The binder covers a patch of β-strands and adjoining loops on a cupin from Flavobacteriaceae, a surface where aromatic side chains lie among charged and polar ones. It is a 72-residue minibinder that meets this patch mainly with two helices. All structures and binding outcomes here are computed, and experiments might show something different.

Target sequence: MENEDFEEAITFNLSDIIDYKSNDIVVKNILIRDAVVIQYLLFDFGKVQAFEKSPFLRFIYIAEGKAEVVINNNSSFLQKGDSILIPGNTESSIEANQPFKMICTTIKND

Starting binder: SEAEVALPDEEFRQRLERLMDWYRENMANAKENGDSEEEVREIFRRSAQRMLRFASTPEQLSLARSARREIQ

This is the structural model for those sequences.
Amino acid sequence: MENEDFEEAITFNLSDIIDYKSNDIVVKNILIRDAVVIQYLLFDFGKVQAFEKSPFLRFIYIAEGKAEVVINNNSSFLQKGDSILIPGNTESSIEANQPFKMICTTIKND
Amino acid sequence: SEAEVALPDEEFRQRLERLMDWYRENMANAKENGDSEEEVREIFRRSAQRMLRFASTPEQLSLARSARREIQ
């Protein structure tokens, strides 16, 4: 699909993606389907992504760096290798206490 | 007999310790690199305020207030 940044059956290395944007969050679309979206995101220091209250479950995996995930005003502090499931229908956000890279899987058909 | 809803003190302490370790590391780096210390304080002040807001025991309140004082 033209919105996907990687080709099927061709290997790619997410660790080679190193360039942050100073005024935005970098998003690479690994997989976009009606039922599931998988993205790789790079947050520079201080960047914030609020997640609108939605029915979708999200799986967050921190590939590098340090991030605060806030779910219903409860903060969790994640670093490399840490993961969390963000429940559907909750207010949540993630912000960079340090530059970080994550894989975010959103389940849309649940 | 209303059940008290609280994060266990040990888990609260561990989360706050991680936050403060990260704060100190980022402040040290900002000083060494000549980056803005106030930007670091602003970011971590928000995190500390969230910790203070959901603190639910005397120990948790004391720890969160001490962290906020350190960050200012």
């Amino acid at each position: 699909m033209e919105n996907e940044d990687f080709e099927e059956a061709i290997t790619f290395n997410l660790s080679d993606i190193i360039d942050y944007k100073s005024n935005d969050i970098v998003v690479k679309n690994i997989l976009i389907r009606d039922a599931v979206v998988i993205q790789y995101l790079l947050f520079d220091f201080g960047k914030v992504q609020a997640f609108e209250k939605s029915p979708f479950l999200r799986f967050i995996y921190i590939a590098e760096g340090k991030a605060e995930v806030v779910i219903n005003n409860n903060s969790s502090f994640l670093q490399k290798g840490d993961s969390i499931l963000i429940p559907g229908n909750t207010e949540s956000s993630i912000e960079a206490n340090q530059p970080f890279k994550m894989i975010c899987t959103t389940i849309k058909n649940d | 007999s209303e059940a008290e809803v609280a994060l266990p003190d040990e888990e609260f302490r561990q989360r706050l310790e991680r936050l403060m370790d990260w704060y100190r590391e980022n402040m040290a780096n900002a000083k060494e690199n000549g980056d803005s210390e106030e930007e670091v304080r602003e970011i971590f002040r928000r995190s500390a305020q969230r910790m203070l807001r959901f603190a639910s025991t005397p120990e948790q309140l004391s720890l969160a207030r001490s962290a906020r004082r350190e960050i200012q």

At the start, helix 1 lies against the target strand carrying S75, F77 and Q79, and also reaches K66, D82 and N97. Helix 2 spans the target from F45, across N97, E95 and E68, to N74. Each mutant carries one or more swaps in the binder and is compared with the template, meaning the best design so far.

## F44Y

With F44Y, predicted binding to the target gets much better. In helix 2, F44 rests against target N97. Tyrosine keeps that contact and adds a hydrogen bond to the N97 backbone, while binder W22 gains one to target Q79. The added hydroxyl probably satisfies a backbone polar group without sacrificing the fit of the ring. This mutant becomes the template.

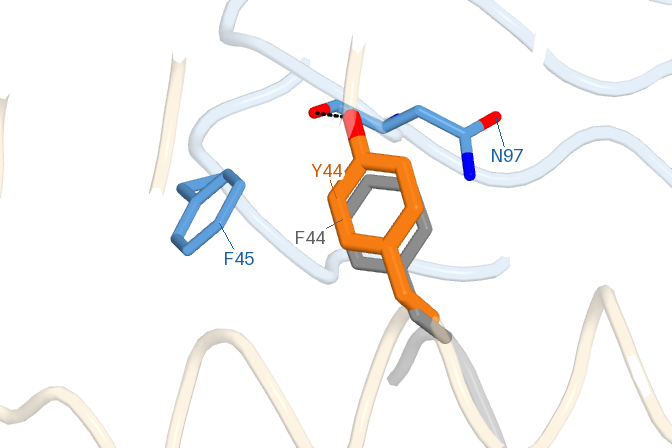
F44Y beside target F45 and N97, with the old side chain in gray, the new one in orange and target residues in blue. In every panel, a dashed line is a polar contact in that particular model; some don't hold up in repeat predictions, and the text doesn't count them.

## W22F/N26A

The W22F/N26A pair lowers the binder's predicted affinity. In helix 1, W22 lies against target K66, A67, F77, L78, Q79 and N97. Phenylalanine retains most of this but loses A67 and, lacking the indole NH, the hydrogen bond to Q79. Binder position 26 only grazes the target before and after. The smaller ring may explain the loss, but the swaps are not separated, and neither is kept.

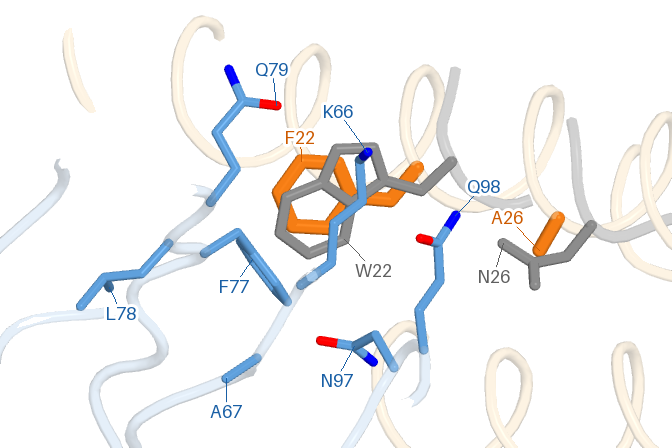
W22F/N26A with target K66, A67, F77, Q79, N97 and Q98.

## W22E/S47V

The affinity of W22E/S47V is estimated to be far lower than the template's, and the mutant has no reliable bound structure. Glutamate replaces the broad ring of W22 with a charge, while valine in helix 2 removes the hydroxyl through which S47 can hydrogen-bond to target E68 and N97. Either change could be costly.

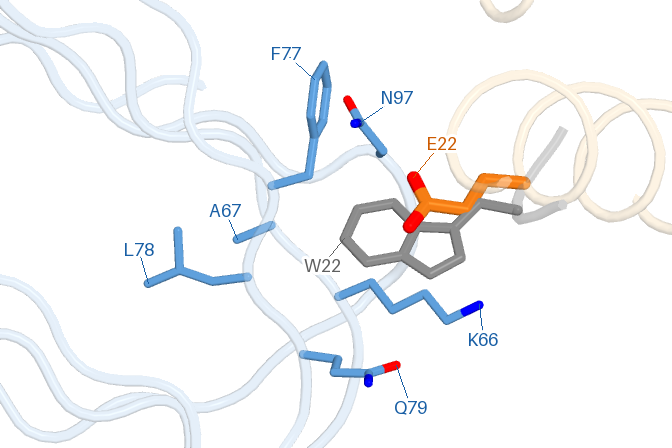
The W22E swap among target K66, A67, F77, L78, Q79 and N97.

## E2K

The E2K mutant is expected to keep about the affinity of the template. E2, in the binder's N-terminal loop, only brushes target N72, and lysine finds no lasting partner. Charge seems to matter little at this peripheral position, and the swap is not carried forward.

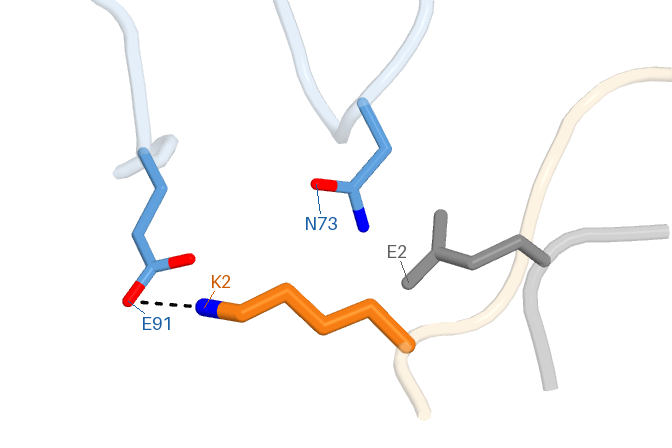
E2K near target N73 and E91, with the old binder laid onto the new pose.

## W22D

For W22D versus the template, the prediction is much worse binding. Aspartate forms a salt bridge with target K66, and binder N26 gains a hydrogen bond to target Q98. However, the tryptophan's contacts with target A67, F77, L78, Q79 and N97 disappear. An ion pair apparently cannot repay the loss of so much covered surface.

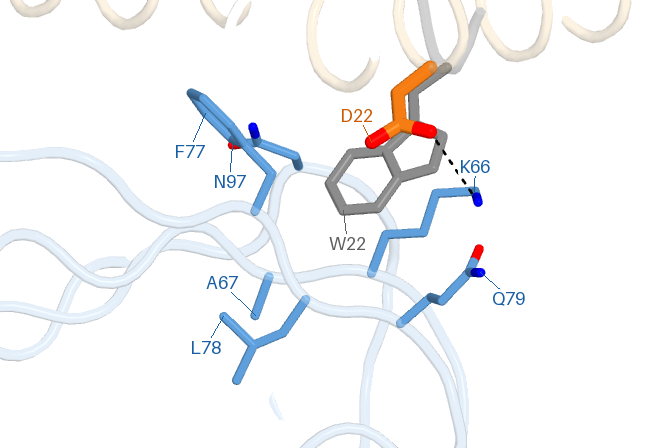
W22D with target K66, A67, F77, L78, Q79 and N97.

## L7H/L19K

Set against the template, L7H/L19K is predicted to be a far weaker binder. In the template, loop residue L7 skims target N74, and L19 in helix 1 leans on target F77. The mutant cannot be placed with confidence, so its contacts are unknown. A charged lysine in a nonpolar contact is a plausible cause, though L7H may contribute.

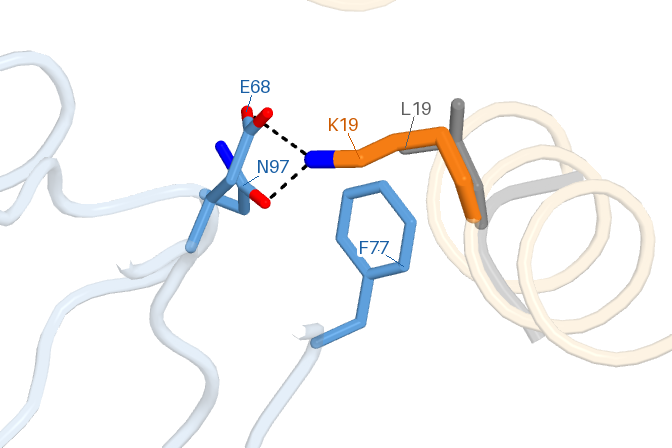
The L19K swap near target E68, F77 and N97.

## R18D

When it comes to R18D, modelled binding gets much worse. From helix 1, R18 hydrogen-bonds to the backbone of target F77, lies along F77 and Q79, and forms a salt bridge with D82. No dependable pose emerges for the mutant. Aspartate is probably too short to do these jobs, and its charge may repel target D82.

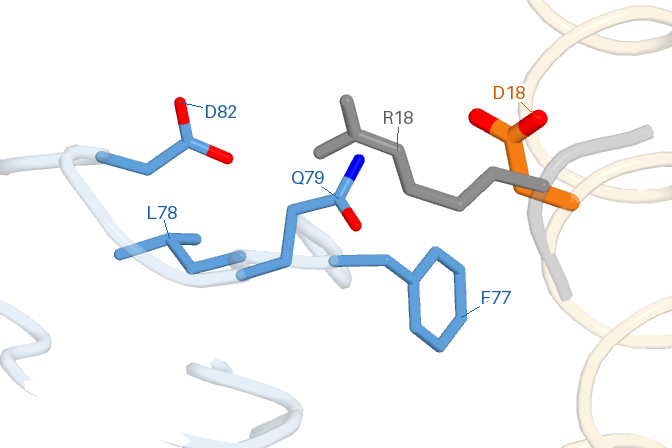
R18D beside target F77, L78, Q79 and D82.

## R18Y

R18Y sharply lowers computed affinity. Tyrosine makes only glancing contact with target F77, without arginine's backbone hydrogen bond or its salt bridge to target D82. Binder W22 also loses its hydrogen bond to target Q79. Since a large neutral residue fares badly too, the position appears to need arginine's reach and positive, hydrogen-bonding tip.

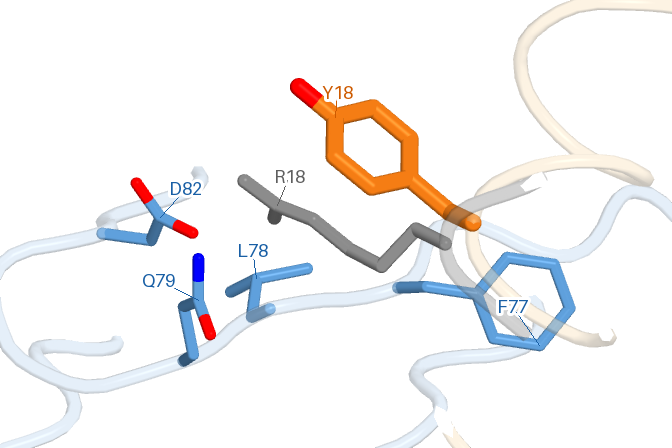
R18Y beside target F77, L78, Q79 and D82.

## W22E

The affinity of W22E alone is estimated to fall far below the template's, with no trustworthy bound pose. This swap is therefore enough for a large predicted loss without S47V, whose own effect remains unknown. Like aspartate, glutamate presumably cannot replace a flat ring spread over target A67, F77 and L78, even with target K66 nearby.

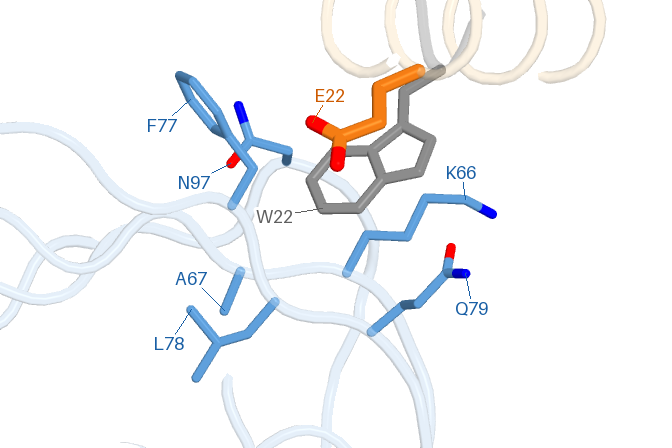
W22E laid onto the earlier design's pose, with target K66, A67, F77, L78, Q79 and N97.

## D35L/F54A

The D35L/F54A mutant is predicted to gain affinity. Binder loop residue D35 has no stable contact, whereas leucine settles against target F45, a natural partner for a nonpolar side chain. In helix 2, F54 rests on target N73 and N74, which alanine hardly reaches. The new leucine contact is an appealing explanation, but removing a ring from a polar patch could also help. Both swaps join F44Y in the template.

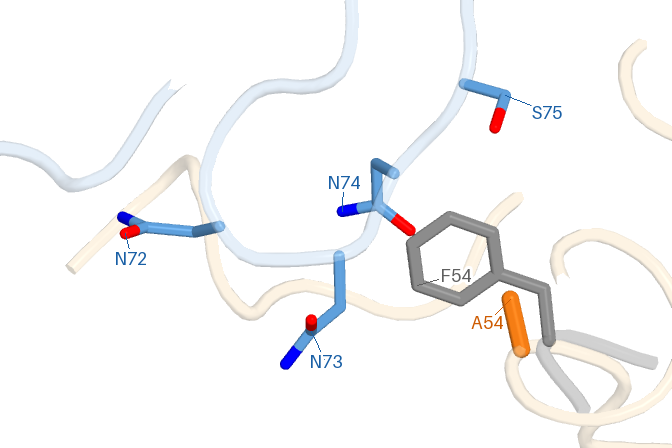
The F54A swap beside target N72, N73, N74 and S75.

## L19M/W22F

Comparing L19M/W22F with the template gives roughly equivalent predicted binding. Methionine keeps leucine's contact with target F77. F22 covers much of the tryptophan's site, though without target A67 or the Q79 hydrogen bond. Elsewhere, binder N26 bonds to target Q98 and binder S47 meets target F77, while binder A3 and R15 lose their packing against target N72 and F77, respectively.

Phenylalanine is thus tolerated here, unlike alongside N26A, but both the partner swap and the template differ, so the reason is unresolved. The template keeps L19 and W22.

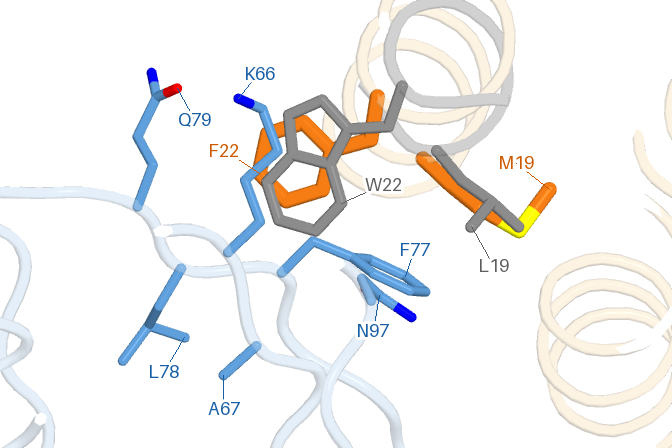
L19M/W22F with target K66, A67, F77, L78, Q79 and N97.

## M51T

Next to the template, M51T is modelled as a weaker binder. M51 extends from helix 2 to target F77, which the shorter, branched threonine scarcely contacts. Binder N26 picks up a contact with target F45, but this does not offset the change. A long nonpolar side chain seems useful for enclosing the F77 ring.

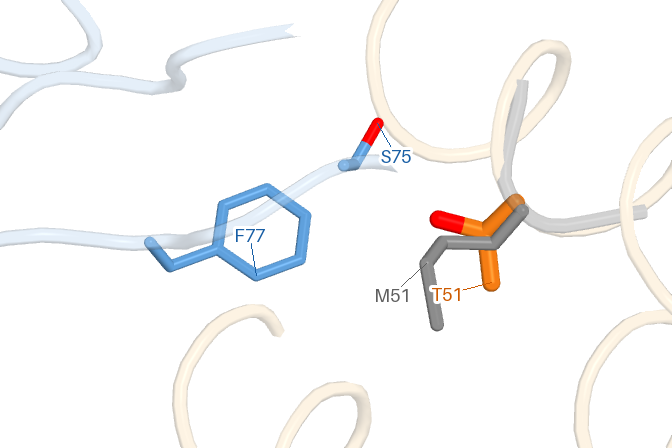
M51T beside target S75 and F77.

## V5T/R50Y

With V5T/R50Y, predicted binding gets much worse. R50 in helix 2 forms salt bridges with target E68 and E95, and tyrosine trades these for contact with target V70. The binder shifts, and its A3 leaves target N72. Binder loop position 5 only brushes target N74 with either side chain, so lost charge pairing is the likelier cause, although it is not isolated.

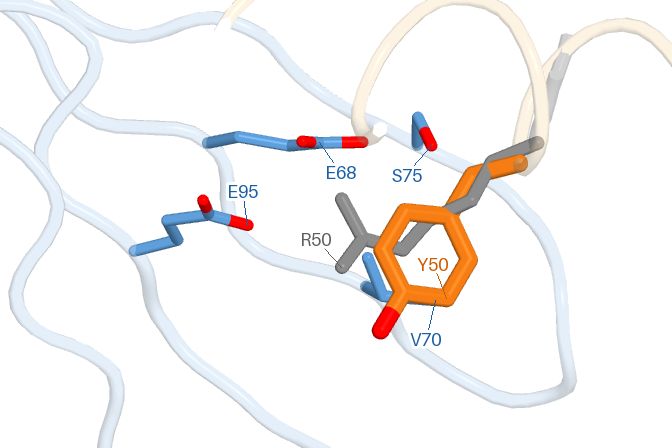
The R50Y swap among target E68, V70, S75 and E95.

## W22E/R50N

W22E/R50N greatly reduces the binder's expected affinity and leaves its placement uncertain. The swaps remove both the ring that covers the area around target F77 and the charge that pairs with target E68 and E95. Because W22E alone is so damaging on the earlier template, this result says little about asparagine at binder position 50.

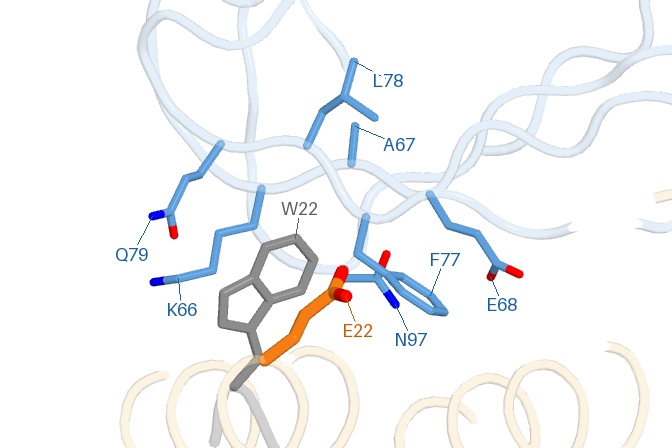
The W22E swap, with the mutant laid onto the earlier design's pose, near target K66, E68, F77, Q79 and N97.

## R15W/S47H

The estimated affinity of R15W/S47H is far below that of the template. R15 in helix 1 hydrogen-bonds to the backbone of target S75 and lies against F77, while binder S47 bonds to target E68 and N97. Bulky rings could disrupt either arrangement, but with no credible pose for the mutant, the contacts cannot show which swap matters.

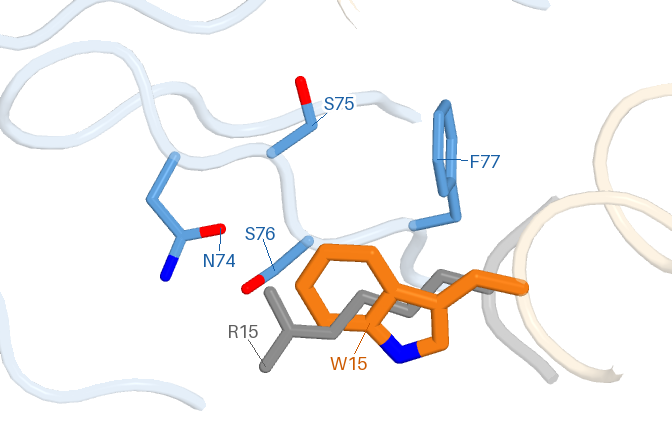
The R15W swap beside target N74, S75, S76 and F77.

## E39D/R50E

The E39D/R50E mutant is expected to lose a great deal of affinity. In helix 2, E39D gives up only a faint contact with target F45. R50E loses the salt bridges to target E68 and E95 and merely skims the surface. Binder W22 gains packing against target Q79, and binder A3 loses target N72. An acid facing acids is the probable problem, in keeping with the other mutants lacking R50, though each carries a second swap.

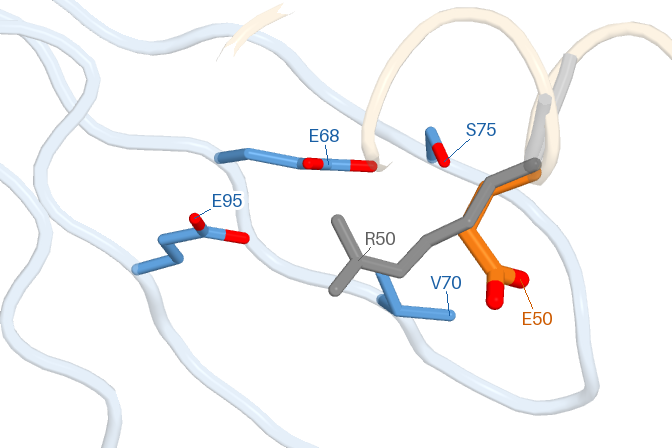
The R50E swap among target E68, V70, S75 and E95.

## E4A/I43V

For E4A/I43V against the template, the prediction is better binding. In the N-terminal loop, E4 only grazes target N74, whereas alanine sits against target N73, and neighbouring binder A3 loses its contact with target N72. In helix 2, valine keeps isoleucine's contact with target F45 but gives up G46. These small changes do not clearly explain the gain or assign it to either swap. Both enter the template.

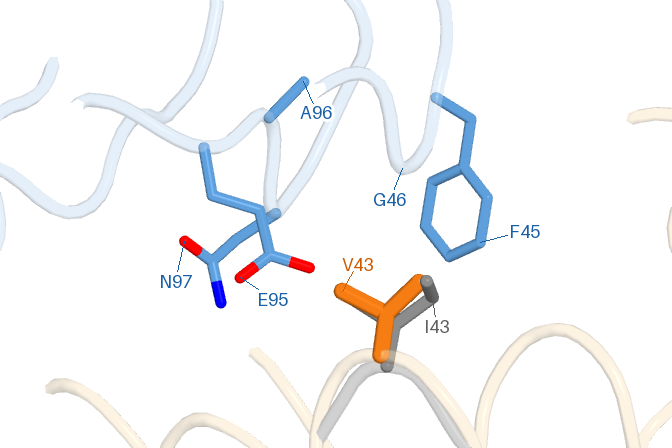
The I43V swap near target F45, G46, E95, A96 and N97.

## E2Y/W22A

Set against the template, E2Y/W22A is a weaker binder in the prediction. Of the tryptophan's target partners, alanine retains only K66. Binder Y2 reaches target P87, and binder R15 adds a hydrogen bond to target S76. Losing the ring probably outweighs these additions. The drop is milder than with an acid at position 22, perhaps because alanine is uncharged or the new contacts compensate, though the templates also differ. Neither swap is kept.

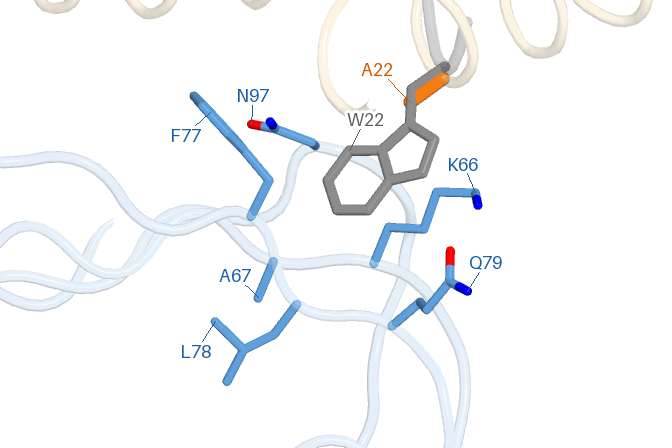
The W22A swap with target K66, A67, F77, L78, Q79 and N97.

## The best design and what the target favors

The best design in the series is E4A/D35L/I43V/F44Y/F54A. It is predicted to bind far better than the start, and its interface is modelled with confidence.

Final binder: SEAAVALPDEEFRQRLERLMDWYRENMANAKENGLSEEEVREVYRRSAQRMLRAASTPEQLSLARSARREIQ

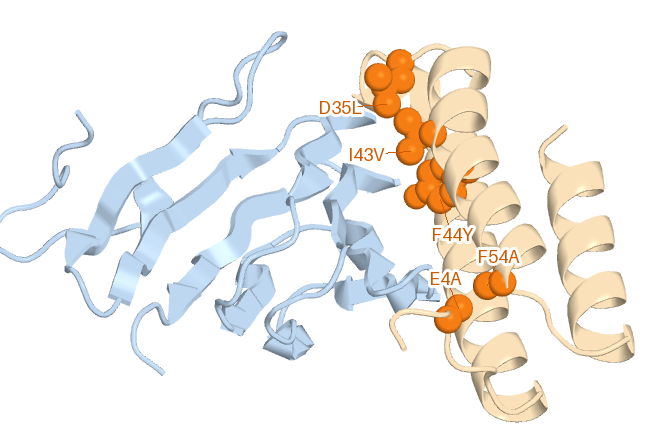
The whole final complex, with the target in pale blue, the binder in pale orange and the side chains that differ from the start as orange spheres.

The predictions favor a binder that surrounds target F77 with nonpolar side chains: leucine or possibly methionine at 19, methionine at 51 and an aromatic ring at 22. Tryptophan is the best-supported ring, since phenylalanine matches it in only one of two pairings. Near target F45, they favor aliphatic residues such as binder L35, V40 and V43, although L35 and V43 each arrive with a second swap and V40 is never varied.

Around these nonpolar contacts, the predictions favor well-matched polar groups. Binder R18 pairs with target D82, binder R50 with target E68 and E95, and binder Y44 hydrogen-bonds to the backbone of target N97. F44Y is the only gain traced to a single swap. Binder R15 and S47 also supply hydrogen bonds that look worth preserving, on the weaker evidence of paired swaps, while position 2 tolerates a charge reversal.

The predictions argue against an acid at binder position 22, aspartate or tyrosine at 18, and threonine at 51. With less certainty about the individual swaps, they also disfavor alanine at 22, lysine at 19, bulky rings at 15 and 47, and any loss of the positive charge at 50.